Client: How does an antibody grip a mostly helical surface where carboxylates, which are costly to strip of water, sit among greasy side chains? The target is an acyl carrier protein from Pseudomonadota.

Target: MSHDTQDLEQEILDVLFERLSKFPVKSGALTAETSLVADMSLDSVNMMELLMEVEDTFDVSFPLNMMANVDTVQNLADQIKLLVEKKS

Starting Fv: VH: DVQLQESGPSLVKPSQTLSLTCSVTGDSRYLVFVSWIRKFPGNRLEYMGFVTKKNKTGYNPSLKSRISITRDTSKNQYYLDLNSVTTEDTATYYCANENSGYWGQGTLVTVSA VL: DIVLTQSPATLSVTPGNSVSLSCRASQSIGSALHWYQQKSHESPRLLIKYAAIRSSGIPSRFSGSGSGTDFTLSINSVETEDFGMYFCQQLYLDHSTFGGGTKLEIK

The predicted pose of the binder on its target:
Amino acid sequence: MSHDTQDLEQEILDVLFERLSKFPVKSGALTAETSLVADMSLDSVNMMELLMEVEDTFDVSFPLNMMANVDTVQNLADQIKLLVEKKS
Amino acid sequence: DVQLQESGPSLVKPSQTLSLTCSVTGDSRYLVFVSWIRKFPGNRLEYMGFVTKKNKTGYNPSLKSRISITRDTSKNQYYLDLNSVTTEDTATYYCANENSGYWGQGTLVTVSA
Amino acid sequence: DIVLTQSPATLSVTPGNSVSLSCRASQSIGSALHWYQQKSHESPRLLIKYAAIRSSGIPSRFSGSGSGTDFTLSINSVETEDFGMYFCQQLYLDHSTFGGGTKLEIK
């Protein structure tokens, strides 16, 4: 059970990277530390599409107010992980 | 951890259908998709296609007329069917999840009269 | 289809030296590129995902760089276990493609 939490984080990151890798990064490489706003060219439509893919993949409902806690890819993954773990 | 294992015939005659199974074991709750990839003699890799756990598929256009990739949710198995094979389909066939880096060990299929 | 062109086709190197392998895409693919190593009779081993993210358990002598159309796999201080085939794969389209490979061999 404890190793499922570590595997879950990596699976979430891989889903996020798969979607984000199709967009340009302003500087540096795409990593978990990449800022979704500052480093990526994501508009509000792209962000909603990303969140919809996450919701469908993991069968969760992502409250938009949780985006206030999100700057980096890792921050978003952490919020998704909390939702998936709470559901189980 | 997730493990993938290919199974099926090692010898198929030309014009027949090649049918392979990928069996998935371990914690596959978050395995989003399975892909089929083959390696020809001479070390050339060819992506064949994928199926997601939501049954979305995508196929290599060169194979689209004769390939089908499906899954059985109750058995945690993924299937490759390749119709009308020729000797040029002789290859080692892999099932994989590229995001996680999980690959089966591969199964050599020879197409020969 | 997105064509990935790997160069050189064969790279001969003395262990201890560093090398760079090239993968060039026929159109921009952002960062949607994986690098694999494959030794004889083994399954491909994922080295680098999404252009620059080292896969779990991969030694730090392997690194990836690039975005758009030009990508590089770098191996610092090549070791004898590093010889084999190296492939790039684009994951930009639902229909993925592989490069033709670079054979890394002992000089």

Consultant: In general, by pairing charges and covering nonpolar patches without crowding. Every structure and effect here comes from computation, not measurement. HC and LC mark the antibody's heavy and light chains, each numbered sequentially.

Client: HC N99, in CDR-H3, rests against target D14. N to D at position 99: good idea or bad idea?

Consultant: Bad idea; predicted binding drops sharply, and no reliable complex emerges. A new carboxylate beside target D14 probably repels it.

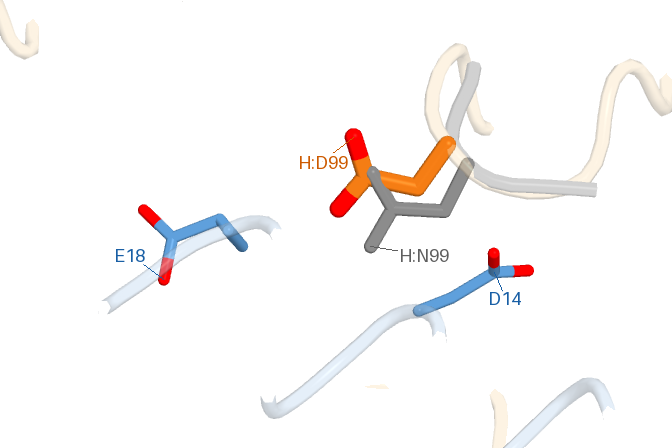
HC N to D at position 99 near target D14 and E18, with the old side chain gray, the new one orange and target residues blue. Only one of the repeated predictions is pictured each time, with dashes for its possible hydrogen bonds; the text goes by what most predictions agree on, which may be fewer bonds.

Client: LC I53, in CDR-L2, touches target F17. Would I to M at position 53 be a step backward?

Consultant: No, more like standing still in predicted binding. Methionine keeps target F17 and reaches L30, so either greasy residue seems adequate. Isoleucine stays.

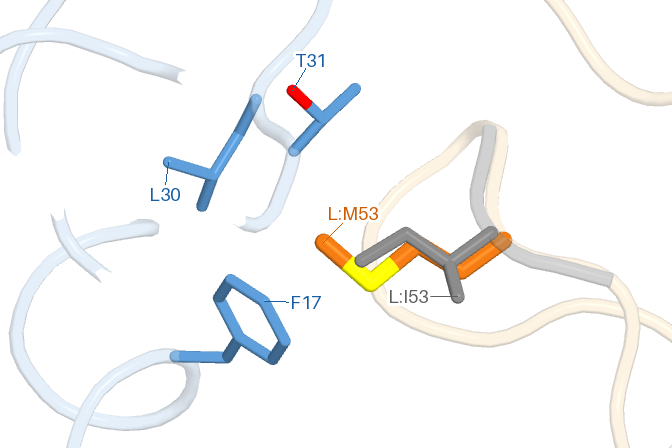
LC I to M at position 53, with target F17, L30 and T31.

Client: HC N55, in CDR-H2, has no lasting target contact. Weaker or stronger with N to G at position 55?

Consultant: Neither, as modelled. Glycine makes no steady contact either. Elsewhere, target D4 loses both its salt bridge to HC R29 and its like-charged neighbour HC D27, changes that may offset each other. Asparagine stays.

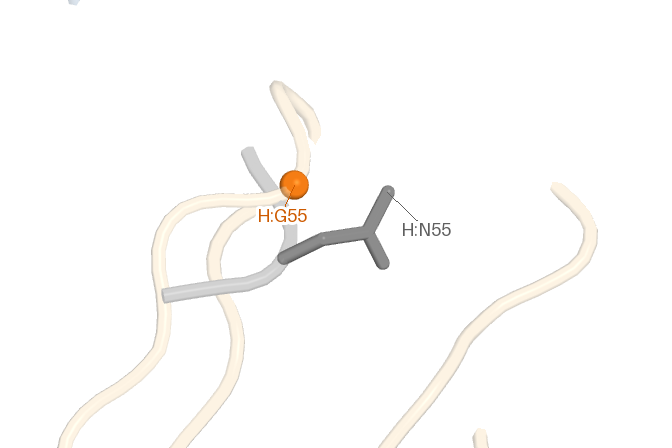
HC N to G at position 55, with no target residue close enough to draw.

Client: LC Y50, in CDR-L2, lies against target F17, E18 and S21 and hydrogen-bonds to the D14 backbone. Y to R at position 50: keep, cut, or indifferent?

Consultant: Cut; predicted binding is far worse, with no trustworthy pose. Despite the nearby acids, a flexible cation apparently cannot replace the broad ring.

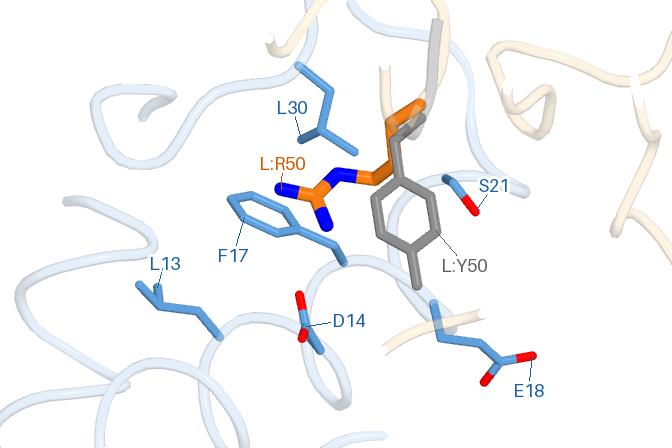
LC Y to R at position 50, laid onto the earlier pose, with target L13, D14, F17, E18, S21 and L30.

Client: For that same LC tyrosine, is Y to L at position 50 a good idea?

Consultant: Bad idea; expected affinity plunges and the docking becomes uncertain. Leucine is greasy but lacks the flat face and hydroxyl, so hydrophobicity alone seems insufficient.

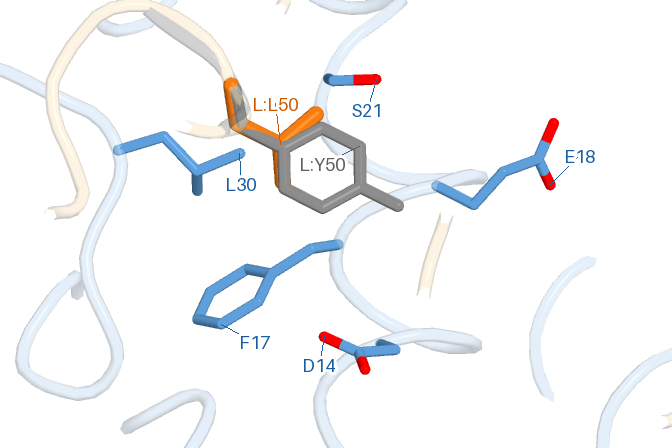
LC Y to L at position 50, laid onto the earlier pose, with target D14, F17, E18, S21 and L30.

Client: LC K49, in the framework, forms a salt bridge with target D14. Would K to N at position 49 set us back?

Consultant: Yes, modelled binding worsens greatly, leaving no dependable pose. Short, neutral asparagine probably leaves that carboxylate without its partner.

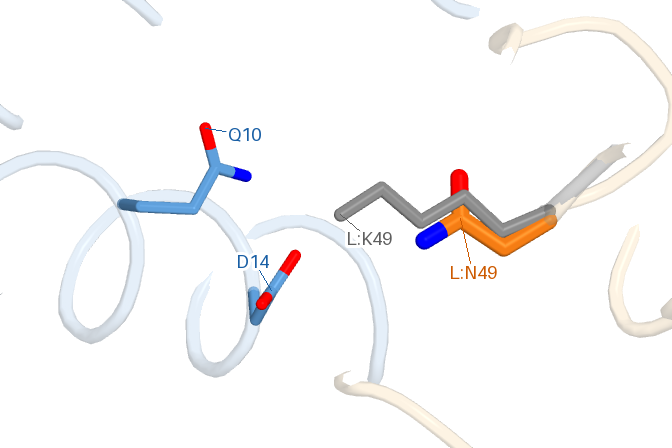
LC K to N at position 49, laid onto the earlier pose, with target Q10 and D14.

Client: LC I29, in CDR-L1, only grazes target S21. Weaker or stronger with I to H at position 29?

Consultant: Much weaker in the prediction, with no convincing complex. That faint contact doesn't explain it; isoleucine may support the loop's shape from within.

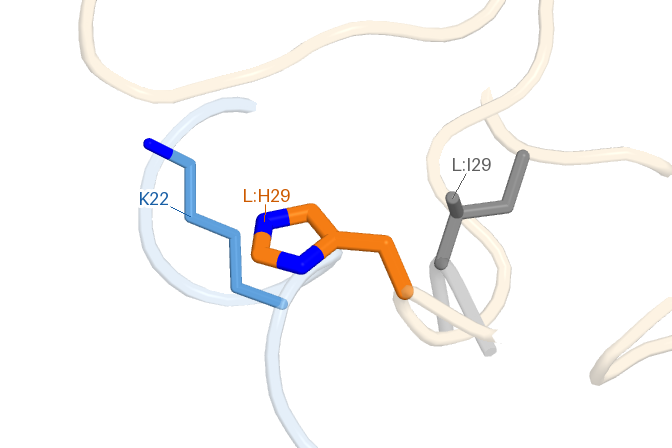
LC I to H at position 29, laid onto the earlier pose, with target K22.

Client: Back to LC K49, the partner of target D14. What's your call on K to V at position 49?

Consultant: Cut; computed binding falls steeply and the pose is unresolved. Polar and greasy substitutes fare alike, suggesting that lysine's charge and reach matter.

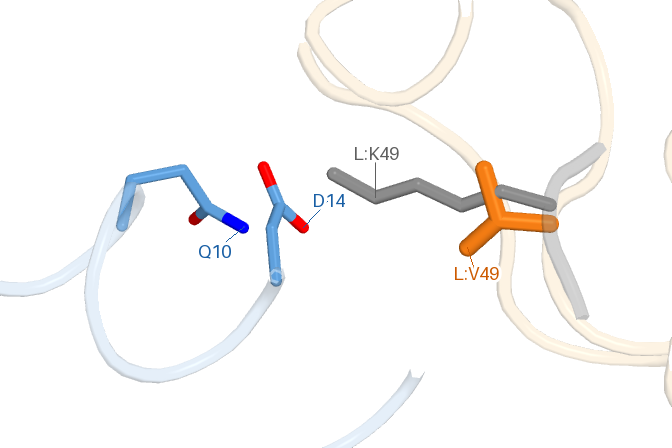
LC K to V at position 49, laid onto the earlier pose, with target Q10 and D14.

Client: HC S100, in CDR-H3, brushes target E11 and D14. S to R at position 100: good idea or bad?

Consultant: Good idea; predicted affinity rises. Arginine forms salt bridges with target D7, E11 and D14 and leans on Q10. Its length and spread-out positive charge likely suit this acidic stretch of helix. This design becomes the current lead.

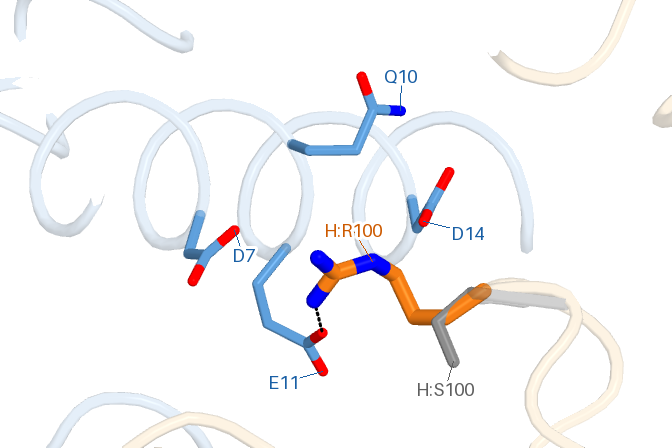
HC S to R at position 100, with target D7, Q10, E11 and D14.

Client: LC Y92, in CDR-L3, lies against target K22 and hydrogen-bonds to it through its own backbone. Would Y to G at position 92 be a step backward?

Consultant: Yes, a large one in predicted binding, and no firm pose remains. Glycine removes the ring beside the lysine and may loosen the loop.

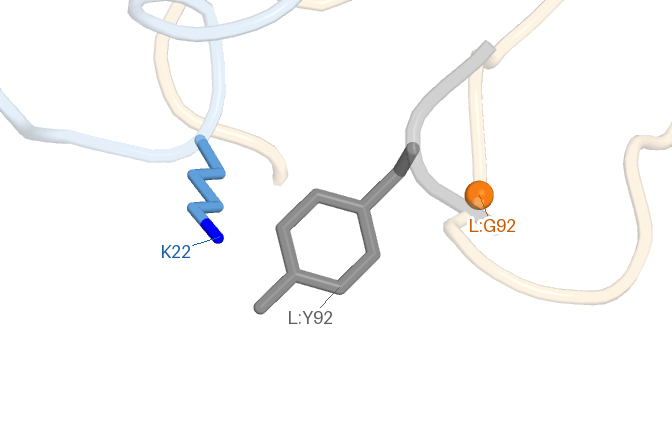
LC Y to G at position 92, with target K22.

Client: LC I53 still touches target F17. Is the current lead weaker or stronger with I to M at position 53?

Consultant: Neither, by prediction. Methionine again contacts target F17 and L30, without evident benefit, so isoleucine remains.

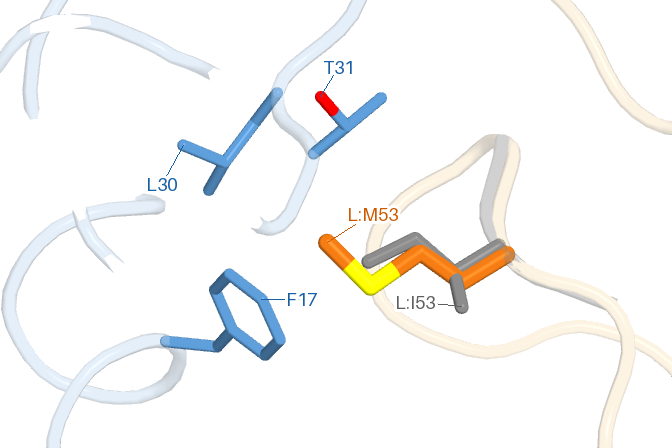
LC I to M at position 53, with target F17, L30 and T31.

Client: LC Y50 covers target F17, E18 and S21. Y to T at position 50: keep, cut, or indifferent?

Consultant: Cut; expected binding is far poorer, with no credible docking. Threonine has a hydroxyl but little reach. With arginine and leucine, it points to a need for tyrosine's size and shape.

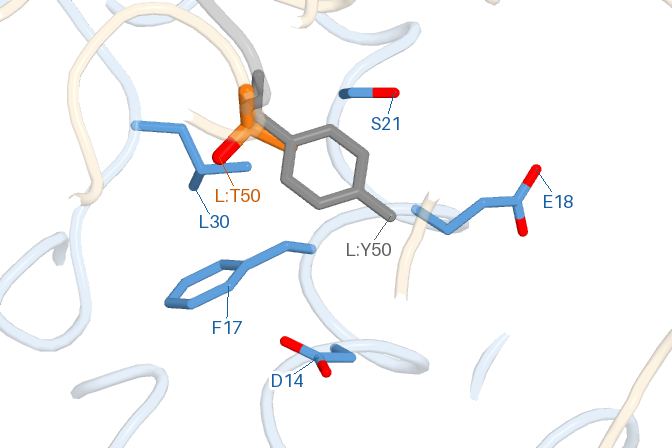
LC Y to T at position 50, laid onto the earlier pose, with target D14, F17, E18, S21 and L30.

Client: LC G30, in CDR-L1, skims target S21. G to Y at position 30: good idea or bad idea?

Consultant: Good idea; modelled affinity rises. The ring settles against target K22, F23 and P24, probably covering loop surface that glycine leaves bare. Elsewhere, LC I53 gains target T31, and HC K54 trades packing against target D56 for a salt bridge. This is now the current lead.

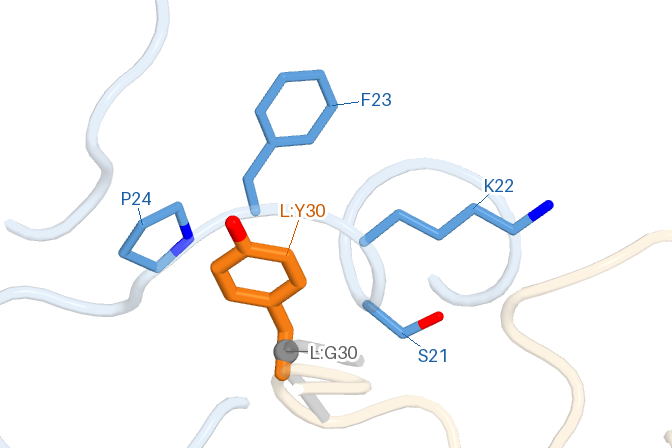
LC G to Y at position 30, with target S21, K22, F23 and P24.

Client: LC Y92 still meets target K22 by ring and backbone. In this design, is Y to G at position 92 a step backward?

Consultant: Yes, predicted binding worsens, though less drastically than before. The backbone hydrogen bond survives while the packing goes, suggesting that the ring itself contributes. LC Y30 may cushion the loss, but LC Y92 stays.

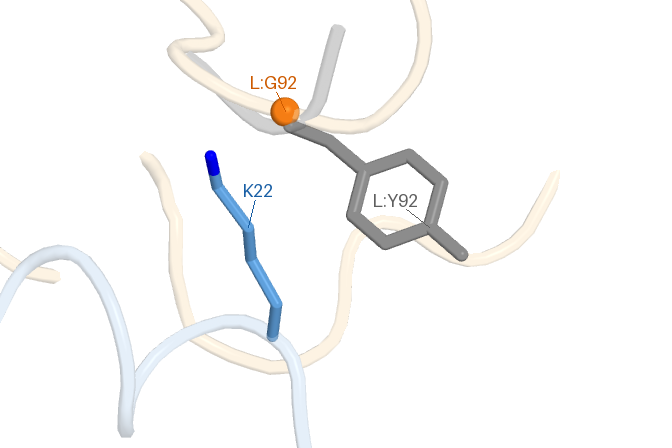
LC Y to G at position 92, with target K22.

Client: LC L91, in CDR-L3, has only a glancing contact with target K22. Weaker or stronger with L to T at position 91?

Consultant: Stronger, as computed, making this the current lead. Threonine only grazes target E18 and K22, so contacts don't explain the gain. A smaller, polar residue may sit more comfortably near those charges.

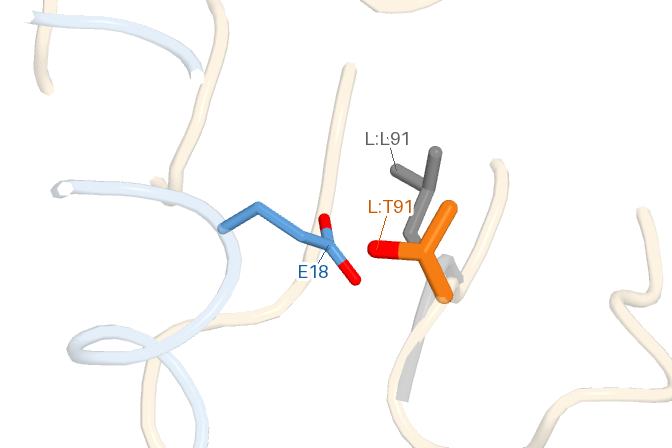
LC L to T at position 91, with target E18.

Client: LC A32, in CDR-L1, shares a backbone-to-backbone hydrogen bond with target S21. Your call on A to V at position 32?

Consultant: Cut; predicted binding drops heavily, without a settled pose. Where backbones approach so closely, branched valine probably has no room.

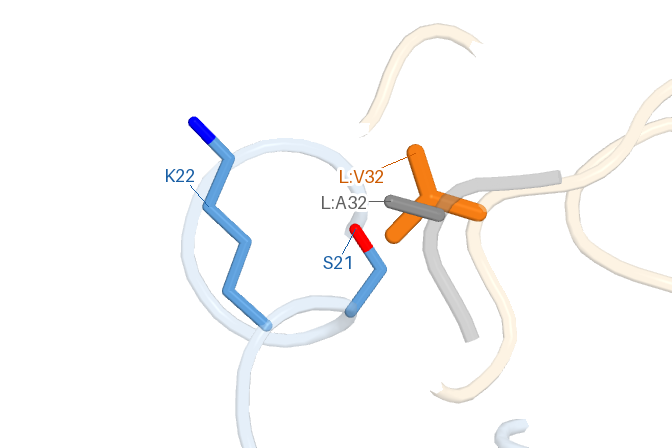
LC A to V at position 32, with target S21 and K22.

Client: LC Y30 rests on target K22, F23 and P24. Y to W at position 30: good idea or bad?

Consultant: Neither, really. Modelled binding holds steady. Tryptophan covers the same residues, so either aromatic seems to serve. Tyrosine stays.

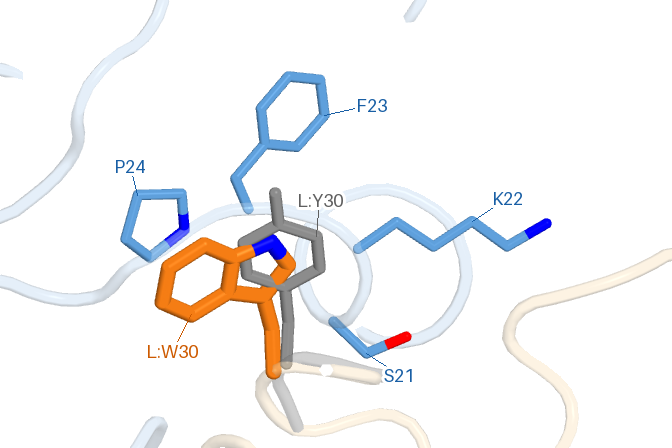
LC Y to W at position 30, with target S21, K22, F23 and P24.

Client: HC K54, in CDR-H2, has a salt bridge to target D56. Would K to N at position 54 be a step backward?

Consultant: No, predicted binding stands about still. Asparagine hydrogen-bonds to target D56, and HC K53 gains a hydrogen bond to the target's T57 backbone, perhaps compensating. Lysine stays.

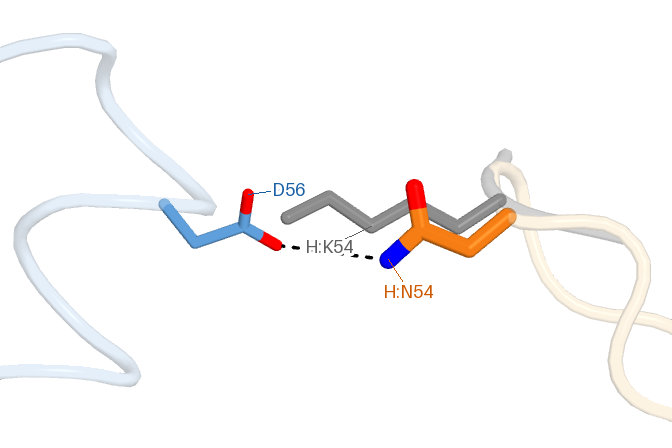
HC K to N at position 54, with target D56.

Client: Which design comes out best?

Consultant: The one combining HC S to R at position 100, LC G to Y at position 30 and LC L to T at position 91. Its predicted binding is far better than the start's, with a confidently modelled interface.

Its sequence: VH: DVQLQESGPSLVKPSQTLSLTCSVTGDSRYLVFVSWIRKFPGNRLEYMGFVTKKNKTGYNPSLKSRISITRDTSKNQYYLDLNSVTTEDTATYYCANENRGYWGQGTLVTVSA VL: DIVLTQSPATLSVTPGNSVSLSCRASQSIYSALHWYQQKSHESPRLLIKYAAIRSSGIPSRFSGSGSGTDFTLSINSVETEDFGMYFCQQTYLDHSTFGGGTKLEIK

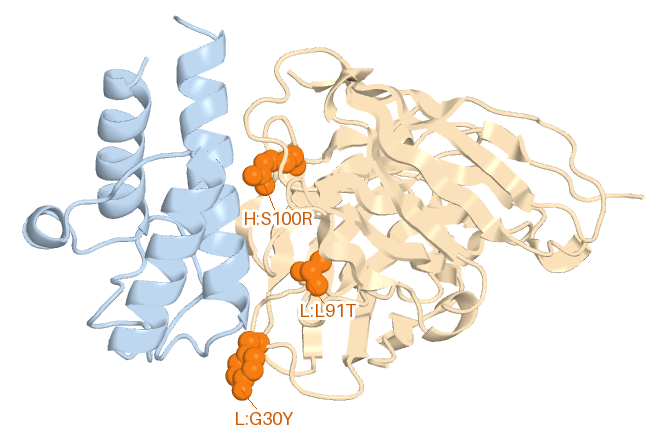
The whole final complex, target pale blue and binder pale orange, with side chains that differ from the start as orange spheres.

Client: So what does this target want?

Consultant: The predictions favor long, positive side chains at its acidic helix: LC K49 bridging to target D14, and HC R100 lying against target E11 and D14. They favor aromatics alongside: LC Y50 over target F17, E18 and S21, LC Y92 against target K22, and tyrosine or tryptophan at LC position 30 over target K22, F23 and P24. HC Y30 also contacts target L8, E11 and F58, though no replacement tests it.

Small residues are preferred at LC A32, where the backbone meets target S21, and at LC T91. LC position 53 accepts isoleucine or methionine, and HC position 54 lysine or asparagine. The predictions argue against a negative charge at HC position 99, neutralizing LC K49, losing the rings of LC Y50 or Y92, enlarging LC A32, and putting histidine in place of LC I29.